Target, a hydrogenase maturation protease from Neptunomonas: MKPLIISIGNRYRCDDGVGPYTFDLLKPILAQSSDFIESTGDTSALLDIWQDRDKVILIDACCSASTADAADLSTIQTGQIFRLDGLNENLPADNPVSSNHAISIANAIELARLLHQLPKSLTIYSIAGNNFSQGDVISPRLVIAAQKLAALICNELNSGDRACTNTP

Starting binder, a 71-residue minibinder: SDEEEEERRFYRLMEKAKALIEILRRRKKKVPREVFEEFRKRFNEAVDQGDEEALAKLLKELVEIYREVKQ

Backbone model:
Amino acid sequence: MKPLIISIGNRYRCDDGVGPYTFDLLKPILAQSSDFIESTGDTSALLDIWQDRDKVILIDACCSASTADAADLSTIQTGQIFRLDGLNENLPADNPVSSNHAISIANAIELARLLHQLPKSLTIYSIAGNNFSQGDVISPRLVIAAQKLAALICNELNSGDRACTNTP
Amino acid sequence: SDEEEEERRFYRLMEKAKALIEILRRRKKKVPREVFEEFRKRFNEAVDQGDEEALAKLLKELVEIYREVKQ
Repeated sequence: MKPLIISIGNRYRCDDGVGPYTFDLLKPILAQSSDFIESTGDTSALLDIWQDRDKVILIDACCSASTADAADLSTIQTGQIFRLDGLNENLPADNPVSSNHAISIANAIELARLLHQLPKSLTIYSIAGNNFSQGDVISPRLVIAAQKLAALICNELNSGDRACTNTP
Repeated sequence: SDEEEEERRFYRLMEKAKALIEILRRRKKKVPREVFEEFRKRFNEAVDQGDEEALAKLLKELVEIYREVKQ
């Protein structure tokens, strides 16, 4: 059983490319032991991609800036990494404009549940970005976060065998 | 507000029904074309009318057909 790693995002929208960037970091390390697919994050595409898979990891970007200004004591910082168990946790998919990926992922999970086609394990990693304009340059904080996330994913995939404890 | 919550619920139903119609088209080739086109017509009418009950009923029927027509 090979884990499936799915990157979501647009490489040409600055920080929205952090999923694909993390993907590029992981491929040289894990190409022989994992499958890698880039996706637009569309609900029906996700269901097709993860059909009959046991272990799925999604890598996505989320927005740091606008919600942080809302007088919430809890501030989402650029480069912050979120990990969600997609099978047992509710996704925060209520932001209609800036969270198109989150809504599509949540819908894919709900449909997969209704159709009895959820993977055995579904982990969702998100890295918070704040620049989604056109461009192919990812913020330095997100480059650092992507390196940290690559290490977290390596450790996650090795949890049954040994700890991945020494790189980044 | 109640209106914003209703709009979000409708949007989520619409997106799920849309996705399942696409999945049905791709995975269930044995579904007759006229049945598929009726589902798409009902989807379009429900969206045009803002009819949440019609969308919910359509989603249930799509799930049932998906389960029945497969393998």

The site spans two helical stretches of the target, one bearing T43, S44, L47 and D48, the other N107, E110, L111, L114 and L115, with Q51, H116 and Q117 in nearby loops. The binder meets it with its first and third helices. All structures here are computed, and every outcome reflects how a prediction model rates the interface, not a measurement. Each candidate is built from and compared with the parent, the best design so far.

E15Q/R26L scores below the parent. In the first helix, Q15 gains a hydrogen bond to target N107, but L26 cannot keep the arginine's salt bridge to target D48. Binder R27 and Y11 also lose contacts. The new bond probably does not repay these losses.

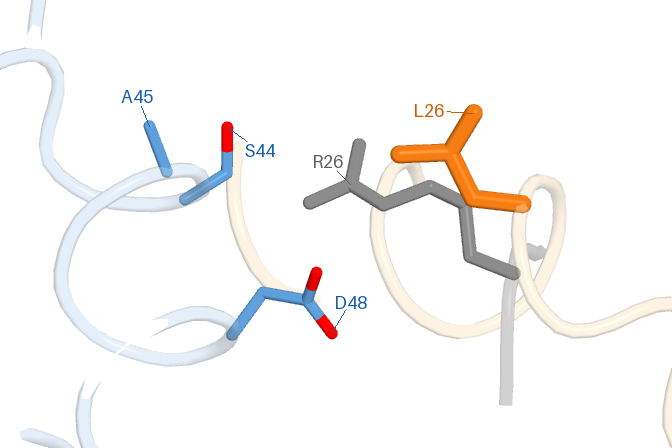
R26L beside target S44, A45 and D48, with the old side chain gray, the new one orange and target residues blue. In every panel, a dashed line is a polar contact in that particular model; the description keeps to bonds found in a majority of the models.

For L20D/V63I the predicted effect is strongly negative, and the model cannot place the binder reliably. Both original residues lie against target L115, from the first and third helices respectively. Isoleucine is a modest substitution, whereas aspartate brings a charge to a hydrophobic surface, making it the likelier cause.

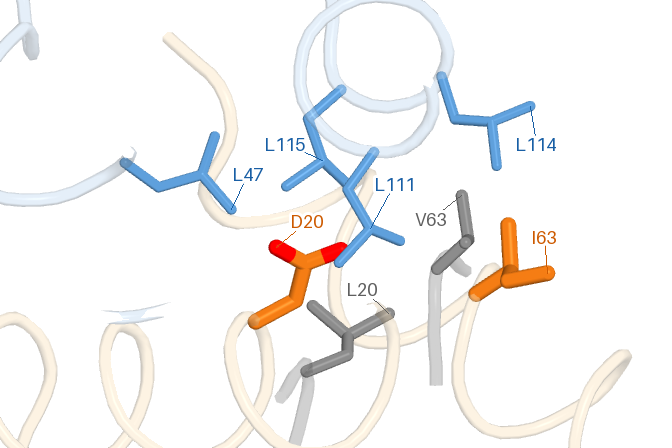
L20D/V63I overlaid on the parent's pose, near target L47, L111, L114 and L115.

K16L/D48A scores about level with the parent. L16 rests on target N107, E110 and L111 as the lysine did, without its salt bridge to E110. The binder's own D48, in the second helix, makes no lasting target contact, nor does its replacement. Position 16 seems to need nonpolar bulk more than charge, but the parent stays.

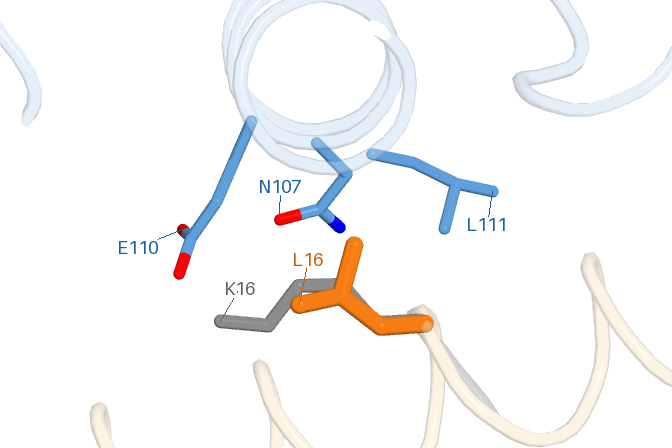
K16L with target N107, E110 and L111.

R12Q/K16Y/A19G scores far below the parent, leaving the binding pose uncertain. The changes remove the charges that paired binder R12 with target D94 and binder K16 with target E110, along with the methyl group that A19 sets against target T43 and S44. Glycine also tends to destabilize helices. Any of these could contribute.

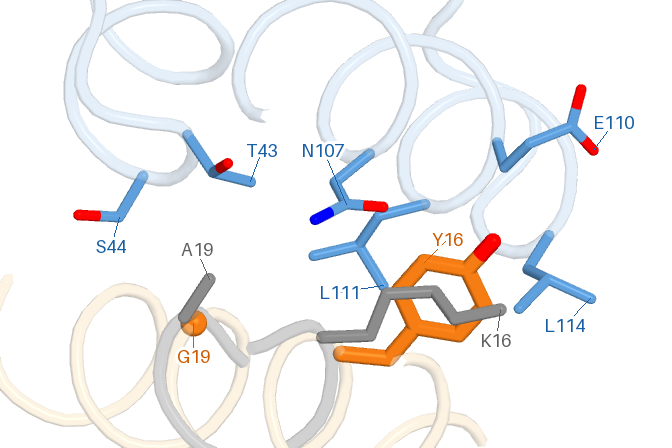
K16Y/A19G near target T43, S44, N107, E110 and L111.

The predicted effect of K16L/I21L/I23L is positive, and this candidate becomes the parent. L16 sits against target N107 and E110, L23 keeps the isoleucine's contacts with target S44 and L47, and position 21 stays off the interface. Binder E22 now reaches target S44 and binder K70 reaches target Q51, while Y11 and R27 give up some contacts. Since K16L was neutral alongside D48A, the gain may involve the other two leucines, which suit a helix better than isoleucine does.

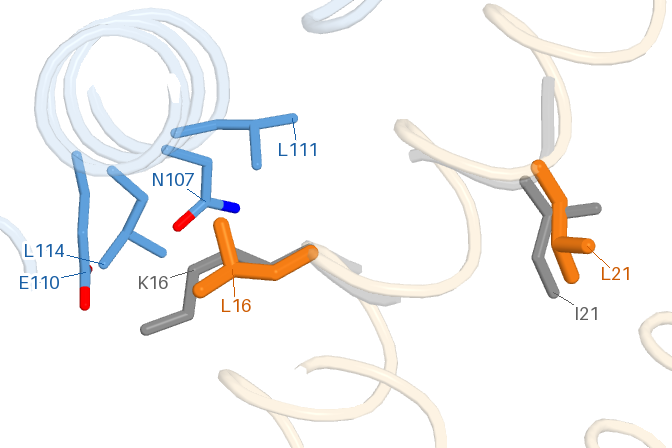
K16L/I21L, with target N107, E110, L111 and L114.

Y66W/R67Q, in the third helix, has essentially no predicted effect and is not kept. W66 retains the tyrosine's packing on target L115 but loses its hold on target Q117. Q67 hydrogen-bonds to the backbone of target L115, replacing the arginine's bonds to target H116 and the L114 backbone. This edge appears to accept more than one polar arrangement.

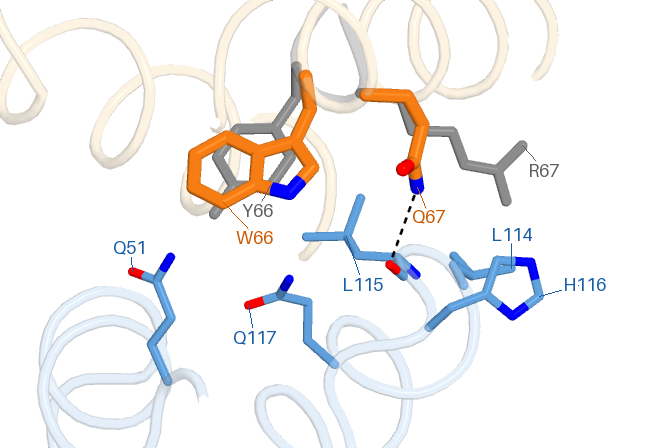
Y66W/R67Q near target Q51, L114, L115, H116 and Q117.

R25E/V69I scores above the parent and replaces it. Neither position makes lasting contact with the target, before or after. Elsewhere, binder E22 gains a hydrogen bond to target S44, and binder R67 trades its bond to the target L114 backbone for packing on L115. The effect may be indirect, as the contacts offer no clear explanation.

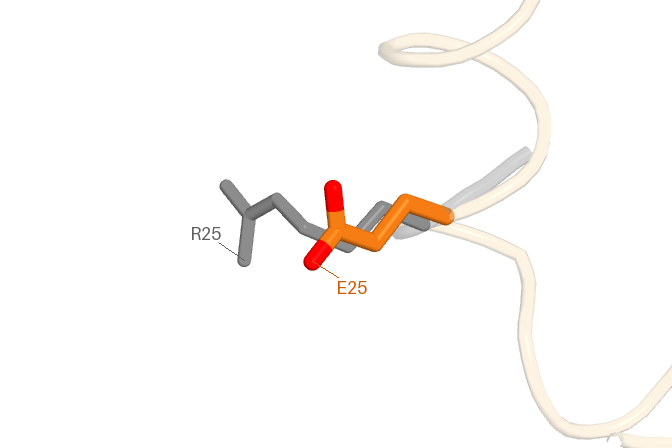
R25E, with no target residue close enough to be drawn.

With A19W/L20F/E22K, the predicted effect is strongly negative, and no dependable pose emerges. In the parent, A19 lies against target T43, L20 against target L115, and E22 hydrogen-bonds to target S44. Two large rings may overcrowd this close-fitting face, though the charge reversal at 22 could also matter.

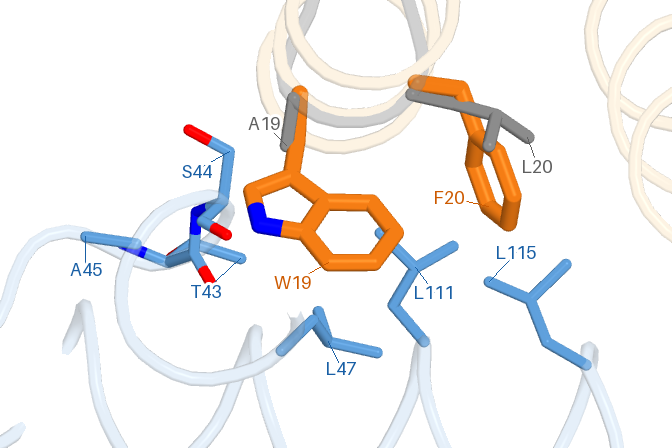
A19W/L20F overlaid on the parent's pose, near target T43, S44, L47, L111 and L115.

R8A/R26Q falls far below the parent. Position 8 is off the interface with either residue. R26, however, hydrogen-bonds to target S44, including its backbone, and forms a salt bridge with target D48. The shorter, neutral glutamine only grazes D48, so the loss of that network is the most visible explanation.

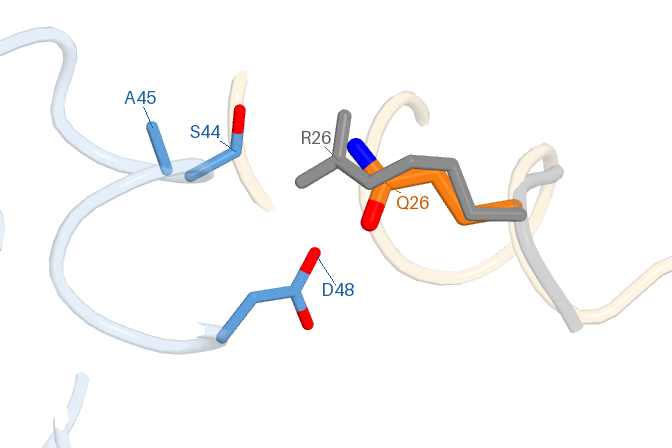
R26Q beside target S44, A45 and D48.

R8A/E22Q/L23Q also scores far below the parent. A8 again stays clear of the target, and Q22 merely brushes target D42 and S44, losing the glutamate's hydrogen bond. Q23 still touches target L47 and adds hydrogen bonds to target S44 and D48. More hydrogen bonds need not help: a polar group must shed water to make them, and here it replaces a hydrophobic contact.

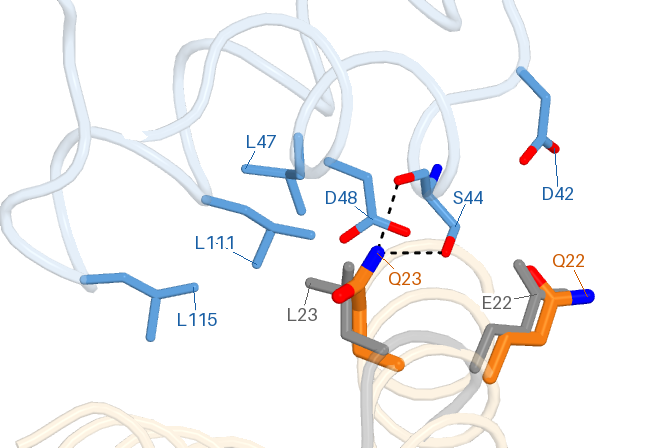
E22Q/L23Q with target D42, S44, L47 and D48.

L23Q/R26D has a large negative predicted effect, and the binder's placement becomes unreliable. It removes the leucine that covers target S44 and L47 and puts an acid where arginine paired with target D48. Repulsion between the two aspartates plausibly compounds the loss of hydrophobic packing.

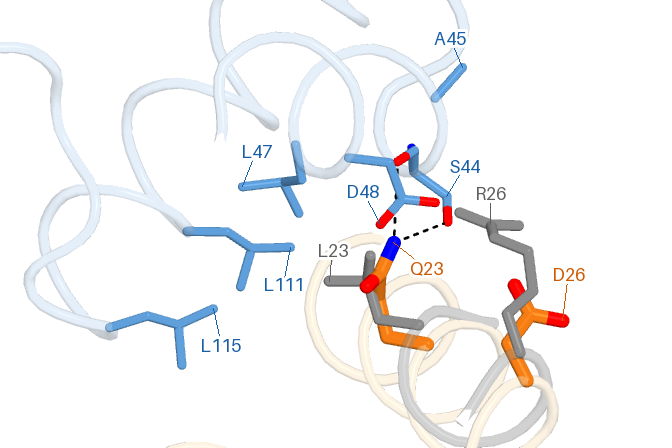
L23Q/R26D near target S44, L47 and D48.

L23Y/R26H/K70H scores far below the parent, again without a trustworthy pose. Tyrosine may be too bulky for the leucine's place by target S44 and L47. Histidine is short and mostly uncharged, a poor substitute both for R26 at target D48 and for K70, a loop residue that touches target Q51 and forms a salt bridge with target D52.

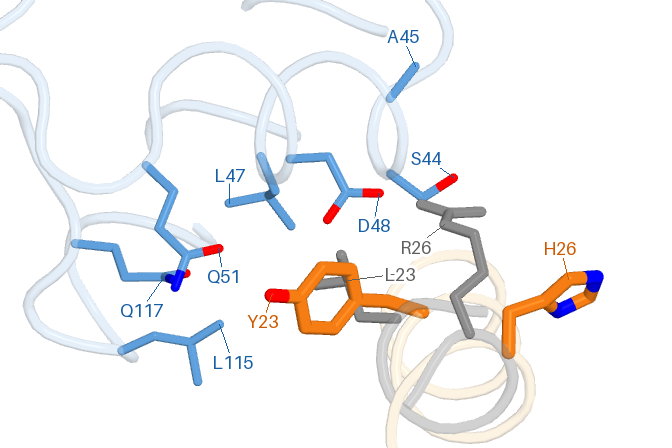
L23Y/R26H near target S44, L47, D48 and Q51.

For R8F/R26F, the predicted effect is strongly negative. Position 8 remains away from the target. F26 lies against target S44 and D48 but supplies neither the arginine's hydrogen bonds nor its charge. Binder L16 and L20 gain packing on target L111, apparently too little to compensate. Filling the space at 26 seems insufficient without matching its polar neighbours.

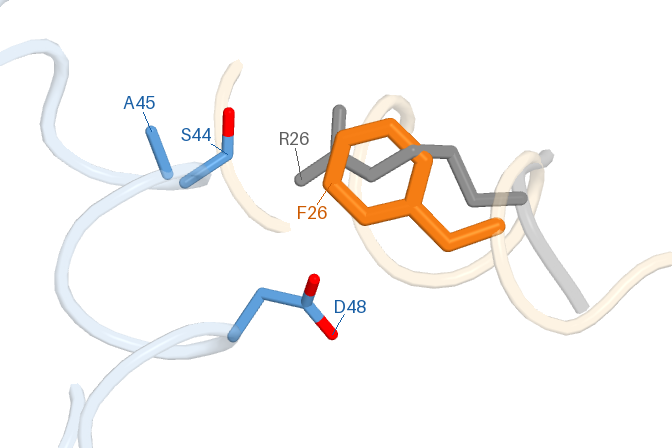
R26F beside target S44, A45 and D48.

R8H/R27I lands far below the parent, with its pose in doubt. R27 forms another salt bridge to target D48 and hydrogen-bonds to target Q51, and isoleucine can do neither. That is the natural explanation, but every candidate altering binder R8 has also fared badly, always with other changes, so a role for this noncontacting residue remains possible.

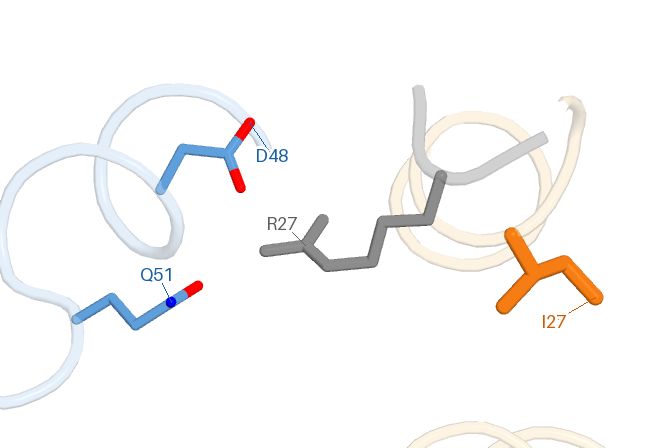
R27I overlaid on the parent's pose, beside target D48 and Q51.

R12L/L20M/L59I scores below the parent. In this parent R12 forms a salt bridge with target E110, whereas L12 only skims target N107. M20 keeps contact with target L115 and adds L111, while I59, in the third helix, loses a faint touch on target L114. The missing charge may outweigh the extra packing.

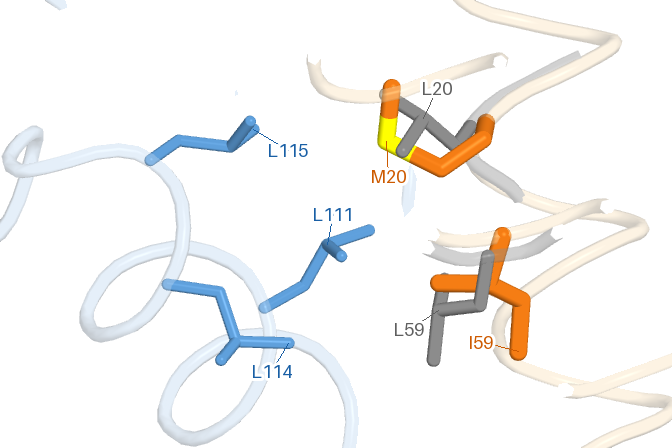
L20M/L59I near target L111, L114 and L115.

M14R/L16I has a positive predicted effect and becomes the parent. Position 14 has no lasting target contact with either side chain. I16 keeps target N107 and E110 and adds L111, which binder L20 now also reaches. The branched isoleucine may fit this patch better, although its effect cannot be separated from that of M14R.

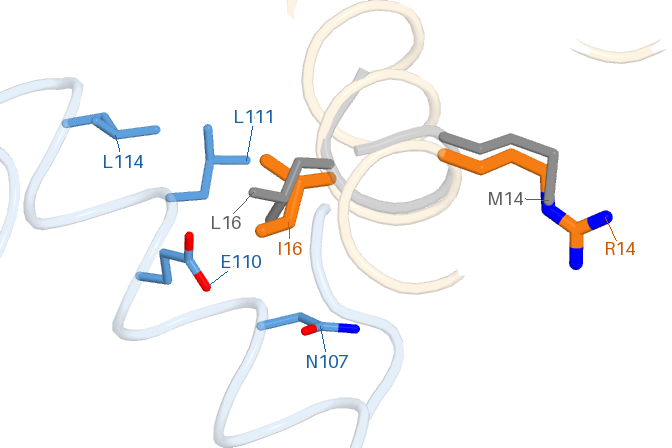
M14R/L16I, with target N107, E110, L111 and L114.

R12L/V63I scores below the parent. Either residue at 12 makes only glancing contact with target N107 and E110, and I63 rests on target L115 as valine did. Binder L20, though, loses target L111. The larger isoleucine may nudge it away, or the arginine's charge may help at a distance, consistent with both R12L candidates scoring lower.

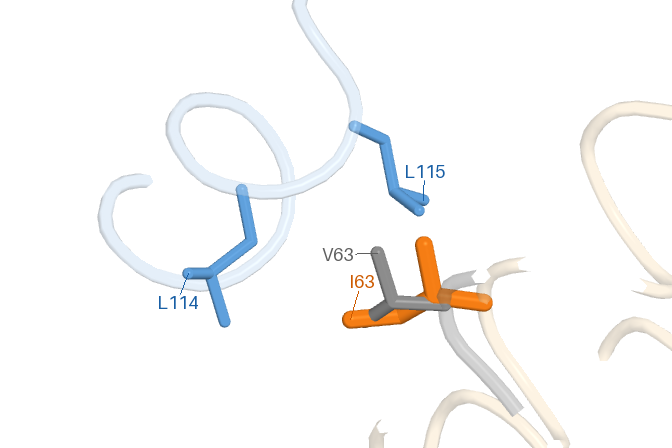
V63I beside target L114 and L115.

The best design overall is the M14R/L16I candidate, which differs from the start by M14R/K16I/I21L/I23L/R25E/V69I. It scores far above the starting binder, and its interface is predicted with confidence.

Final binder: SDEEEEERRFYRLREIAKALLELLERRKKKVPREVFEEFRKRFNEAVDQGDEEALAKLLKELVEIYREIKQ

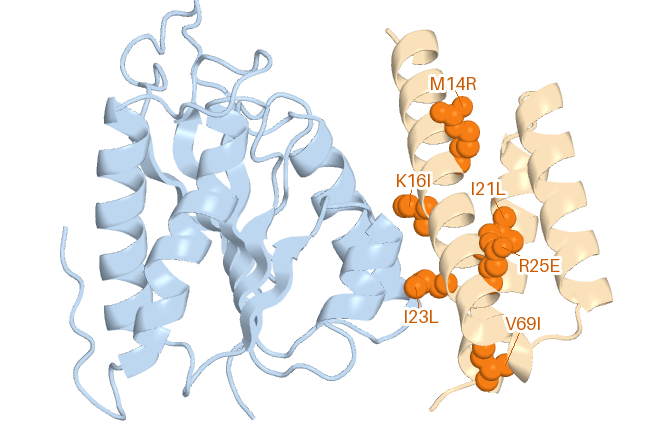
The final complex, with the target pale blue, the binder pale orange and side chains that differ from the start as orange spheres.

The predictions favor a closely fitted hydrophobic core on the binder: I16 against target N107, E110 and L111, L20 on target L111 and L115, L23 on target S44 and L47, and V63 on target L115, with a small alanine at 19 facing target T43 and S44. Beside that core they favor arginines at 26 and 27, both pairing with target D48 and hydrogen-bonding to target S44 and Q51 respectively, and binder E22 bonding to target S44. Binder Y66 and R67 cover the target's L114 to Q117 edge, where an alternative aromatic and polar pair is tolerated.

They disfavor replacing the arginines at 12, 26 or 27, making 20 or 23 polar or charged, and crowding 19, 20 or 23 with aromatic rings. Because every candidate combines several changes, these preferences are inferences from patterns rather than effects of single residues.